# Reading an antibody interface, one substitution at a time

The surface covered by this antibody Fv is a mostly helical stretch of an antibiotic biosynthesis monooxygenase from a Geodermatophilaceae bacterium, together with a neighboring strand. Leucine, valine and isoleucine side chains lie among glutamines and aspartates. All structures and binding effects here are computed estimates, untested by experiment.

Target sequence: MIVVTAFAQVRPDSVDAARAALQRAQEATVTEDGCEAYRFYAAIDDPSAIVAVENWRDLPALQAHLQTPHVADLIGALQDLVVSPIDIQAYDATRVQLG

Starting Fv: VH: QVQLVQSGAEVKKPGSSVKVSCKASGGTSSDLDISWVRQAPGQGLEWMGRIITELFLTNYAQKFQGRVTITADESTSTAYMELSSLRSEDTAVYYCASADDYRFSFWSGFDIWGQGTMVTVSS VL: DIQMTQSPSSLSASVGDRVTITCRASQGIHKLLAWYQQKPGKAPKLLIYDASKLQTGVPSRFSGSGSGTDFTFTISSLQPEDIATYYCQQYYGMPLTFGGGTKVEIK

H: and L: mark the heavy and light chains, each numbered sequentially, and residues without a prefix belong to the target. Each design is built on the running best, initially the starting Fv, and compared with it.

## Design 1: L:L32H

In CDR-L1, L:L32 rests against G76 and Q79 on a target helix. The L:L32H variant shows far poorer predicted binding.

The histidine contacts A72, I75 and G76 and hydrogen-bonds to the A72 backbone, but it leaves Q79, and L:D50 loses its hydrogen bond to that glutamine. The new contacts apparently cannot replace leucine's fit.

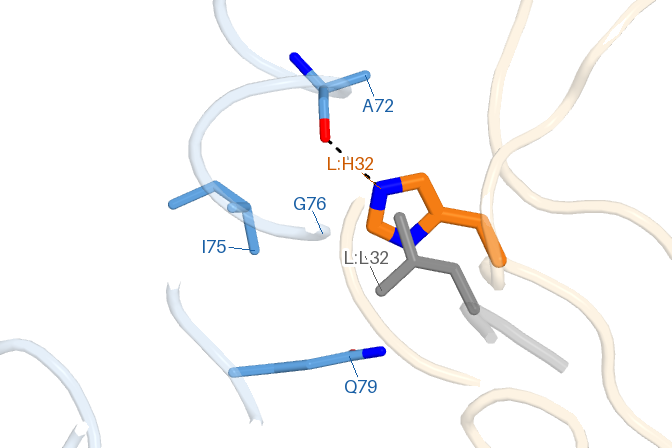
L:L32H beside A72, I75, G76 and Q79, with the old side chain in gray, the new one in orange and target residues in blue. These views use one predicted model apiece and draw its polar contacts as dashes; the description keeps to bonds found in a majority of the models.

## Design 2: H:G109A

H:G109, in CDR-H3, makes no steady contact with the target. Carrying H:G109A, the modeled complex appears more stable than the running best.

The alanine makes no steady contact either, so contacts do not explain the gain. Alanine allows fewer backbone conformations than glycine and may steady the loop. H:G109A is carried forward.

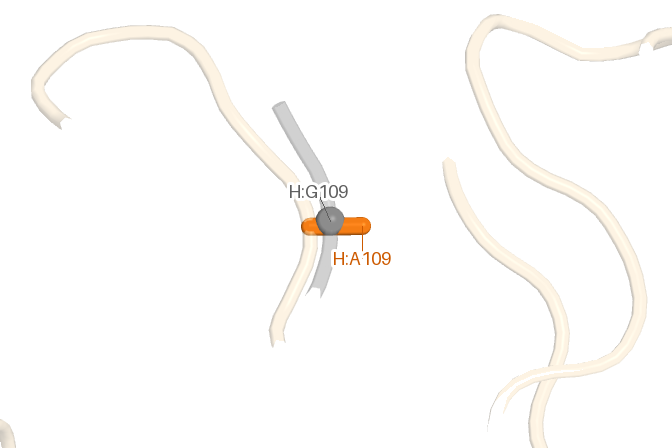
H:G109A, with no target residue near enough to be drawn.

## Design 3: H:W107Y

H:W107, also in CDR-H3, lies across L66, V71, A72 and I75, a nonpolar patch. Scored against the running best, the H:W107Y variant is predicted to bind about equally well.

Tyrosine keeps V71, A72 and I75 and hydrogen-bonds to the L66 backbone. A smaller aromatic ring seems to cover the patch adequately. With no clear gain, tryptophan stays.

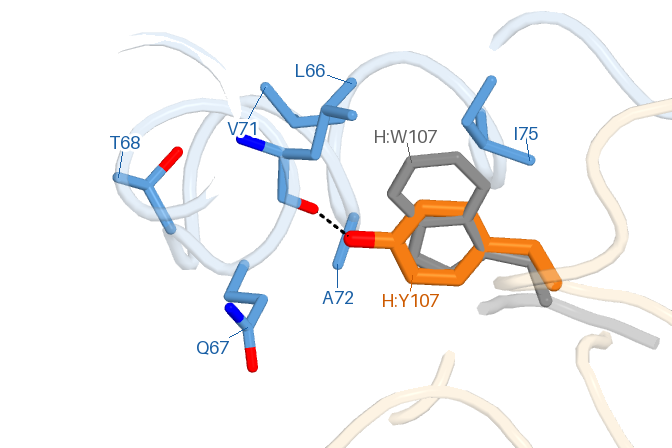
H:W107Y with L66, V71, A72 and I75.

## Design 4: H:F56E

In CDR-H2, H:F56 leans on L59. Against the target, H:F56E makes for a better binder in the prediction.

Glutamate still contacts L59, and the backbone here regains a hydrogen bond to Q63 that the starting Fv had. Next door, H:L55 now meets L66. The benefit may come from how the loop settles, since no salt bridge appears. H:F56E joins H:G109A in the running best.

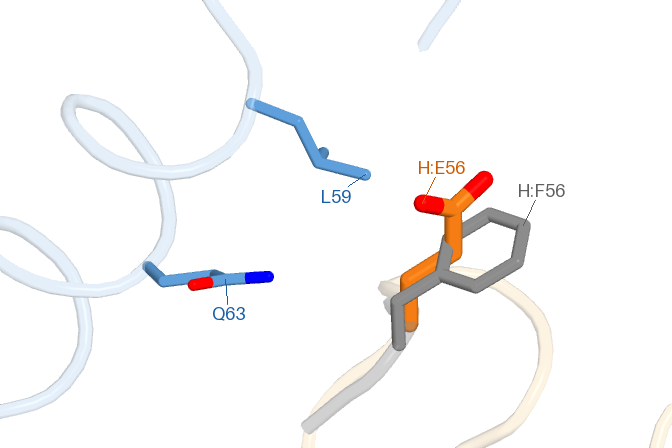
H:F56E next to L59 and Q63.

## Design 5: L:L32Y

In the running best, L:L32 sits against Q79. In this model, L:L32Y appears to leave the binder much worse at binding the target.

Tyrosine contacts A72 and G76 and hydrogen-bonds to both backbones, while H:L57 picks up Q67. However, L:K31 loses its backbone hydrogen bond to Q79 and its packing against D80. As with histidine, the ring seems to gain contacts at its neighbors' expense.

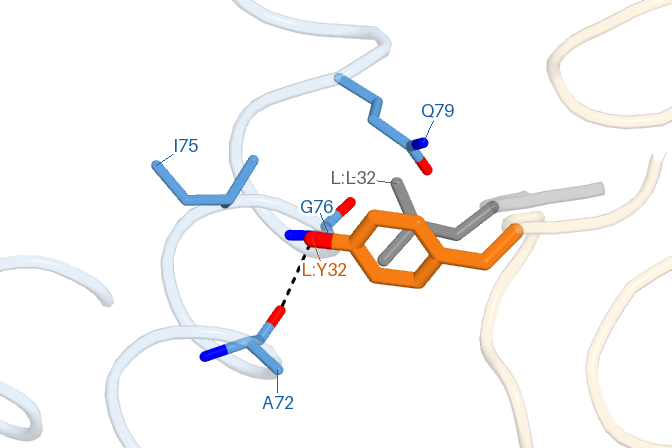
L:L32Y with A72, I75, G76 and Q79.

## Design 6: H:F106L

H:F106, in CDR-H3, covers L66 and Q67. If H:F106L is made, the binder is expected to bind about equally well.

Leucine keeps L66 but gives up Q67, which H:L57 now contacts, and H:R103 reaches I88. Nonpolar contact with L66 may matter more than aromaticity. The running best keeps phenylalanine.

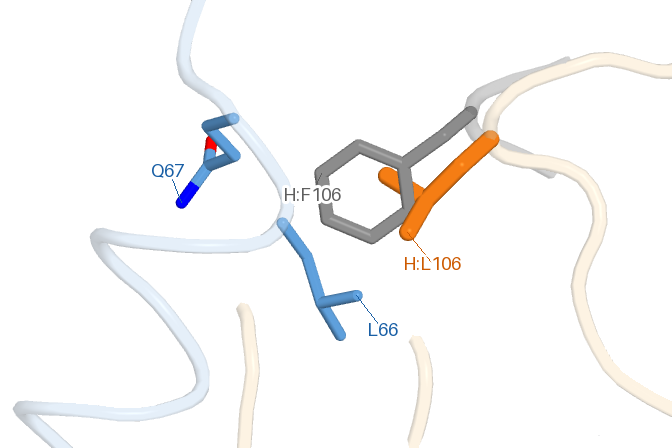
H:F106L facing L66 and Q67.

## Design 7: H:L55F

H:L55, in CDR-H2, touches L66 and hydrogen-bonds to Q63 through its backbone. The H:L55F variant shows poorer predicted binding.

Phenylalanine keeps both interactions and adds L62, so the contacts do not account for the decline. The rigid ring may fit less comfortably than leucine.

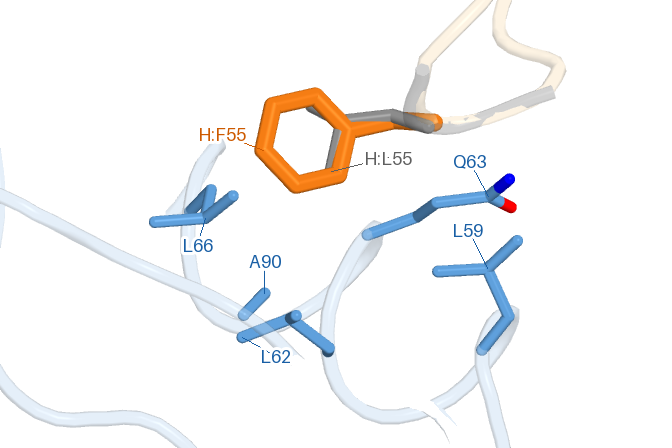
H:L55F among L59, L62, Q63 and L66.

## Design 8: H:W107E

H:W107 now rests on L66, V71 and I75. Carrying H:W107E, the modeled complex appears far less stable than the running best.

The model cannot place this variant with confidence, so its contacts cannot be read. A carboxylate would probably be costly to bury against nonpolar side chains that suit both tryptophan and tyrosine.

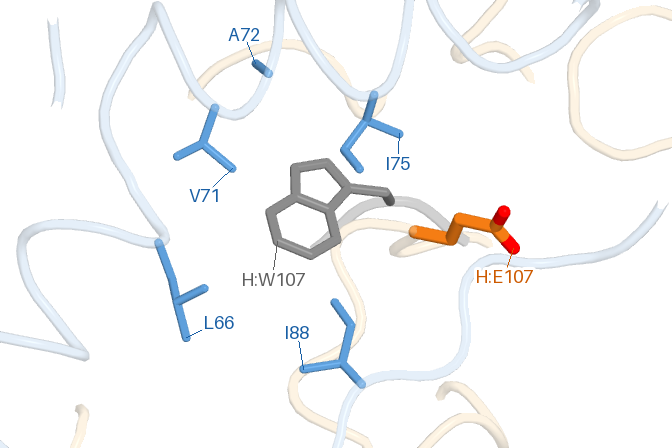
H:W107E with L66, V71, A72, I75 and I88.

## Design 9: L:L32R

This substitution puts a long, charged side chain where L:L32 meets Q79. When the L:L32R variant is scored against the running best, its predicted binding is judged far worse.

Arginine hydrogen-bonds to Q79, but contacts shift across the interface. H:F104 leaves I88, H:F106 leaves Q67, and L:H30 stops packing against D73. H:W107 gains I88, H:L57 gains Q67, and L:H30 gains A77. Making room for arginine may disturb how the whole Fv sits.

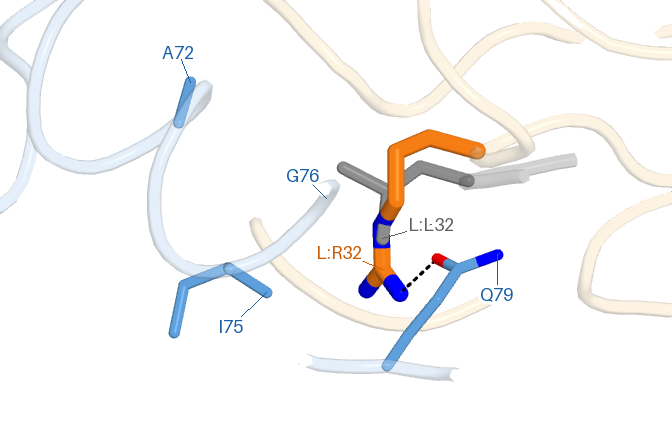
L:L32R alongside A72, I75, G76 and Q79.

## Design 10: L:Y92R

In CDR-L3, L:Y92 lies against A72 and D73 and hydrogen-bonds to D73. Against the target, L:Y92R makes for a worse predicted binder.

Arginine keeps A72 and forms a salt bridge with D73, but no longer packs against that aspartate. Ion pairs must compete with water, and this one apparently does not repay the loss of the ring.

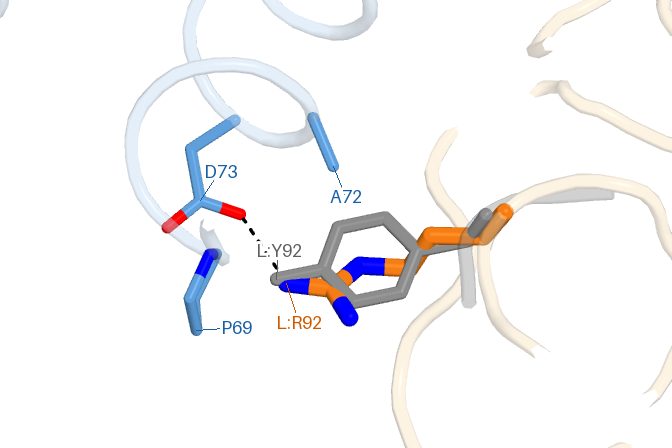
L:Y92R near P69, A72 and D73.

## Design 11: L:L32T

Threonine offers a shorter, partly polar alternative to L:L32 and its contact with Q79. In this model, L:L32T appears to leave the binder much worse at binding the target.

Threonine only grazes Q79, although H:W107 adds a contact with I88. It probably underfills the space, which suggests that avoiding bulk is not enough here.

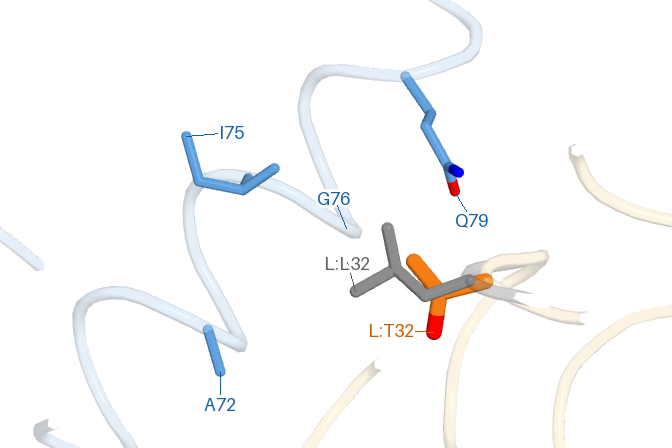
L:L32T with A72, I75, G76 and Q79.

## Design 12: H:Y102F

H:Y102, in CDR-H3, touches D87 on the target's strand. If H:Y102F is made, the binder should, by prediction, bind about as well as before.

Phenylalanine leaves D87 and just brushes P85. Neither the hydroxyl nor the D87 contact seems to contribute much. The substitution is not kept.

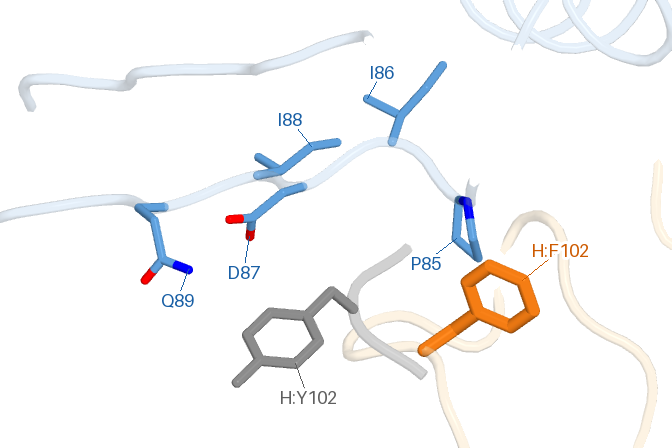
H:Y102F beside the target stretch from P85 to Q89.

## Design 13: L:L32G

Glycine removes the side chain with which L:L32 meets Q79. The L:L32G variant shows far poorer predicted binding.

No reliable bound arrangement emerges, so any explanation is tentative, but glycine could leave a gap and loosen the loop. Taken together, the substitutions here suggest a need for leucine's particular size, shape and nonpolar character.

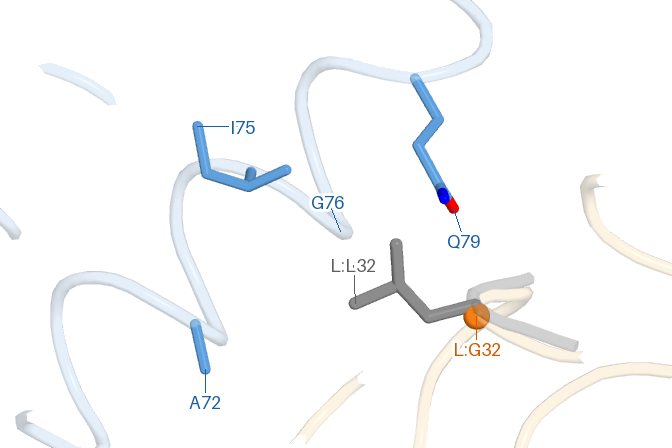
L:L32G with A72, I75, G76 and Q79.

## Design 14: H:F106V

Valine shortens the side chain with which H:F106 reaches L66 and Q67. Carrying H:F106V, the modeled complex appears less stable than the running best.

Valine has no lasting contact with the target. Because leucine reaches L66 and is tolerated, the likely problem is length: being hydrophobic helps little if the side chain falls short.

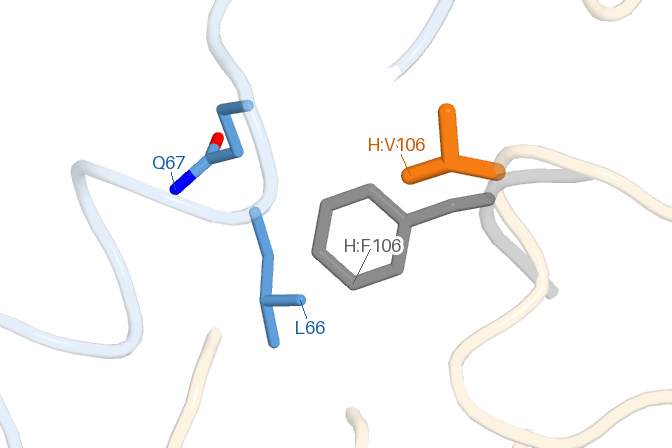
H:F106V opposite L66 and Q67.

## Design 15: L:Y92I

Isoleucine replaces L:Y92, which contacts A72 and D73 and hydrogen-bonds to the latter. Scored against the running best, the L:Y92I variant is predicted to bind far worse.

Only A72 remains in contact, though L:L32 picks up I75. The series suggests that D73 matters: tyrosine offers it packing and a polar partner, arginine only a polar partner, and isoleucine neither.

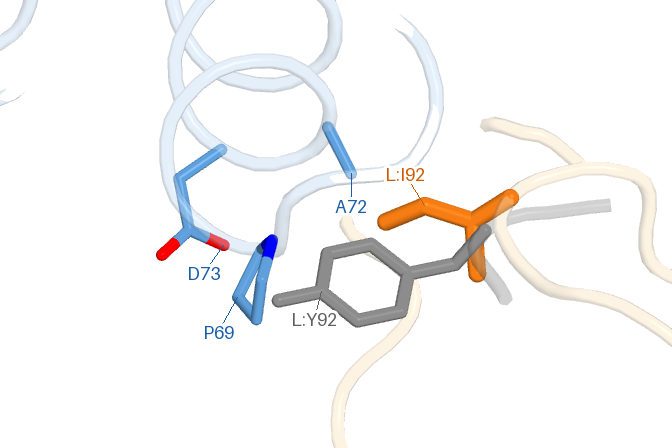
L:Y92I near P69, A72 and D73.

## Design 16: H:L55N

Asparagine brings a polar amide to H:L55, which contacts L66 and bonds to Q63 through its backbone. Against the target, H:L55N makes for a worse binder in the model.

Asparagine meets L59 instead. H:E56 loses both its L59 contact and its backbone hydrogen bond to Q63, while H:F104 gains L66. Since phenylalanine also falls short, a medium-sized aliphatic side chain may seat this loop best.

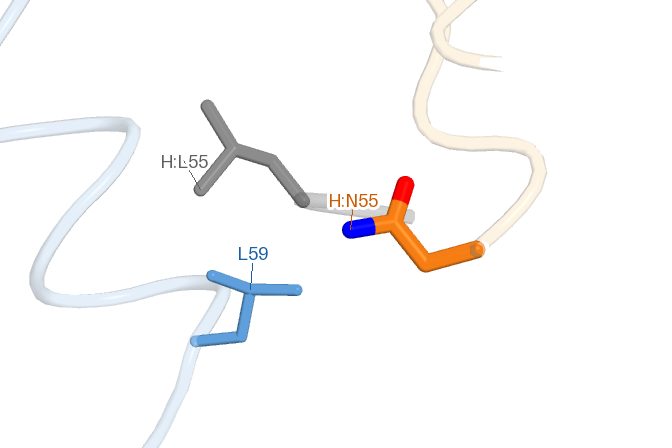
H:L55N with L59, the old binder overlaid on the new pose.

## Design 17: H:N59T

In CDR-H2, H:N59 hydrogen-bonds to Q67. In this model, H:N59T appears to leave the binder no better or worse at binding the target.

Threonine loses the bond and makes only glancing contact with Q67. The bond may be worth little because water can satisfy both partners. Asparagine stays.

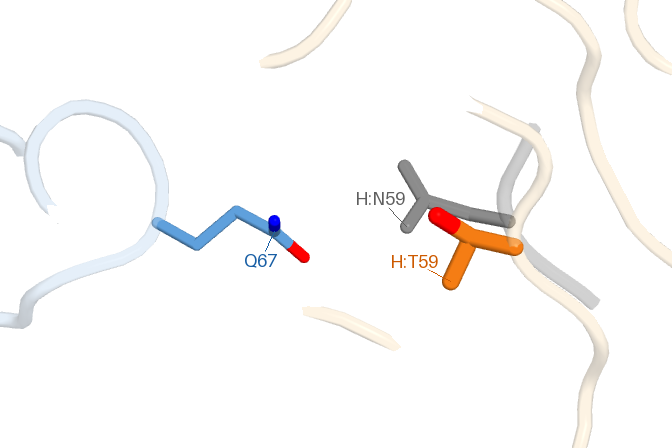
H:N59T next to Q67.

## Design 18: H:Y102G

Glycine strips away the ring with which H:Y102 touches D87. If H:Y102G is made, the binder is expected to bind about equally well.

Glycine makes no steady target contact. Together with the phenylalanine result, this suggests that the side chain is largely dispensable. The running best is unchanged.

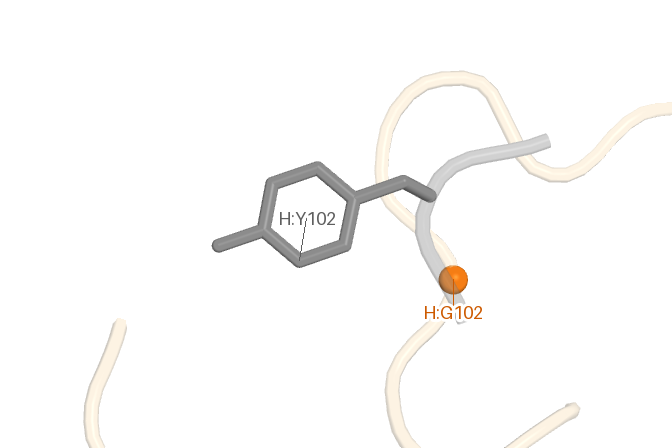
H:Y102G, the old binder overlaid on the new pose, with no target residue close enough to draw.

## What this target wants from a binder

The best design overall carries H:G109A + H:F56E. It is predicted to bind far better than the starting Fv, and its interface is modeled with confidence.

Final Fv: VH: QVQLVQSGAEVKKPGSSVKVSCKASGGTSSDLDISWVRQAPGQGLEWMGRIITELELTNYAQKFQGRVTITADESTSTAYMELSSLRSEDTAVYYCASADDYRFSFWSAFDIWGQGTMVTVSS VL: DIQMTQSPSSLSASVGDRVTITCRASQGIHKLLAWYQQKPGKAPKLLIYDASKLQTGVPSRFSGSGSGTDFTFTISSLQPEDIATYYCQQYYGMPLTFGGGTKVEIK

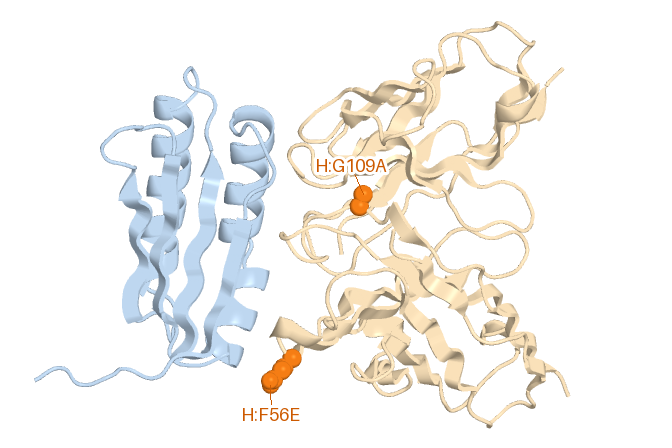
The whole final complex, with the target in pale blue, the binder in pale orange and the side chains changed from the start as orange spheres.

On the light chain, the predictions favor keeping L:L32 against Q79 and L:Y92 against A72 and D73. Every replacement for L:L32, larger or smaller, is predicted to be far worse. Around them, L:H30 bonds to D73, L:K31 to Q79 and D80, and L:D50 to Q79, though these three are not tested by substitution.

On the heavy chain, the predictions favor nonpolar cover for L66, V71 and I75. That means an aromatic ring at H:107, a hydrophobic side chain with at least leucine's reach at H:106, and leucine at H:55. They also favor glutamate at H:56 and alanine at H:109, possibly for their effects on loop shape. H:Y102 and H:N59 tolerate the substitutions tried.

The predictions argue against placing a carboxylate on the nonpolar patch, shortening the side chains that reach the helices, or giving up D73. They also caution against judging a substitution by its new hydrogen bond or salt bridge alone, since that can come at the cost of existing packing.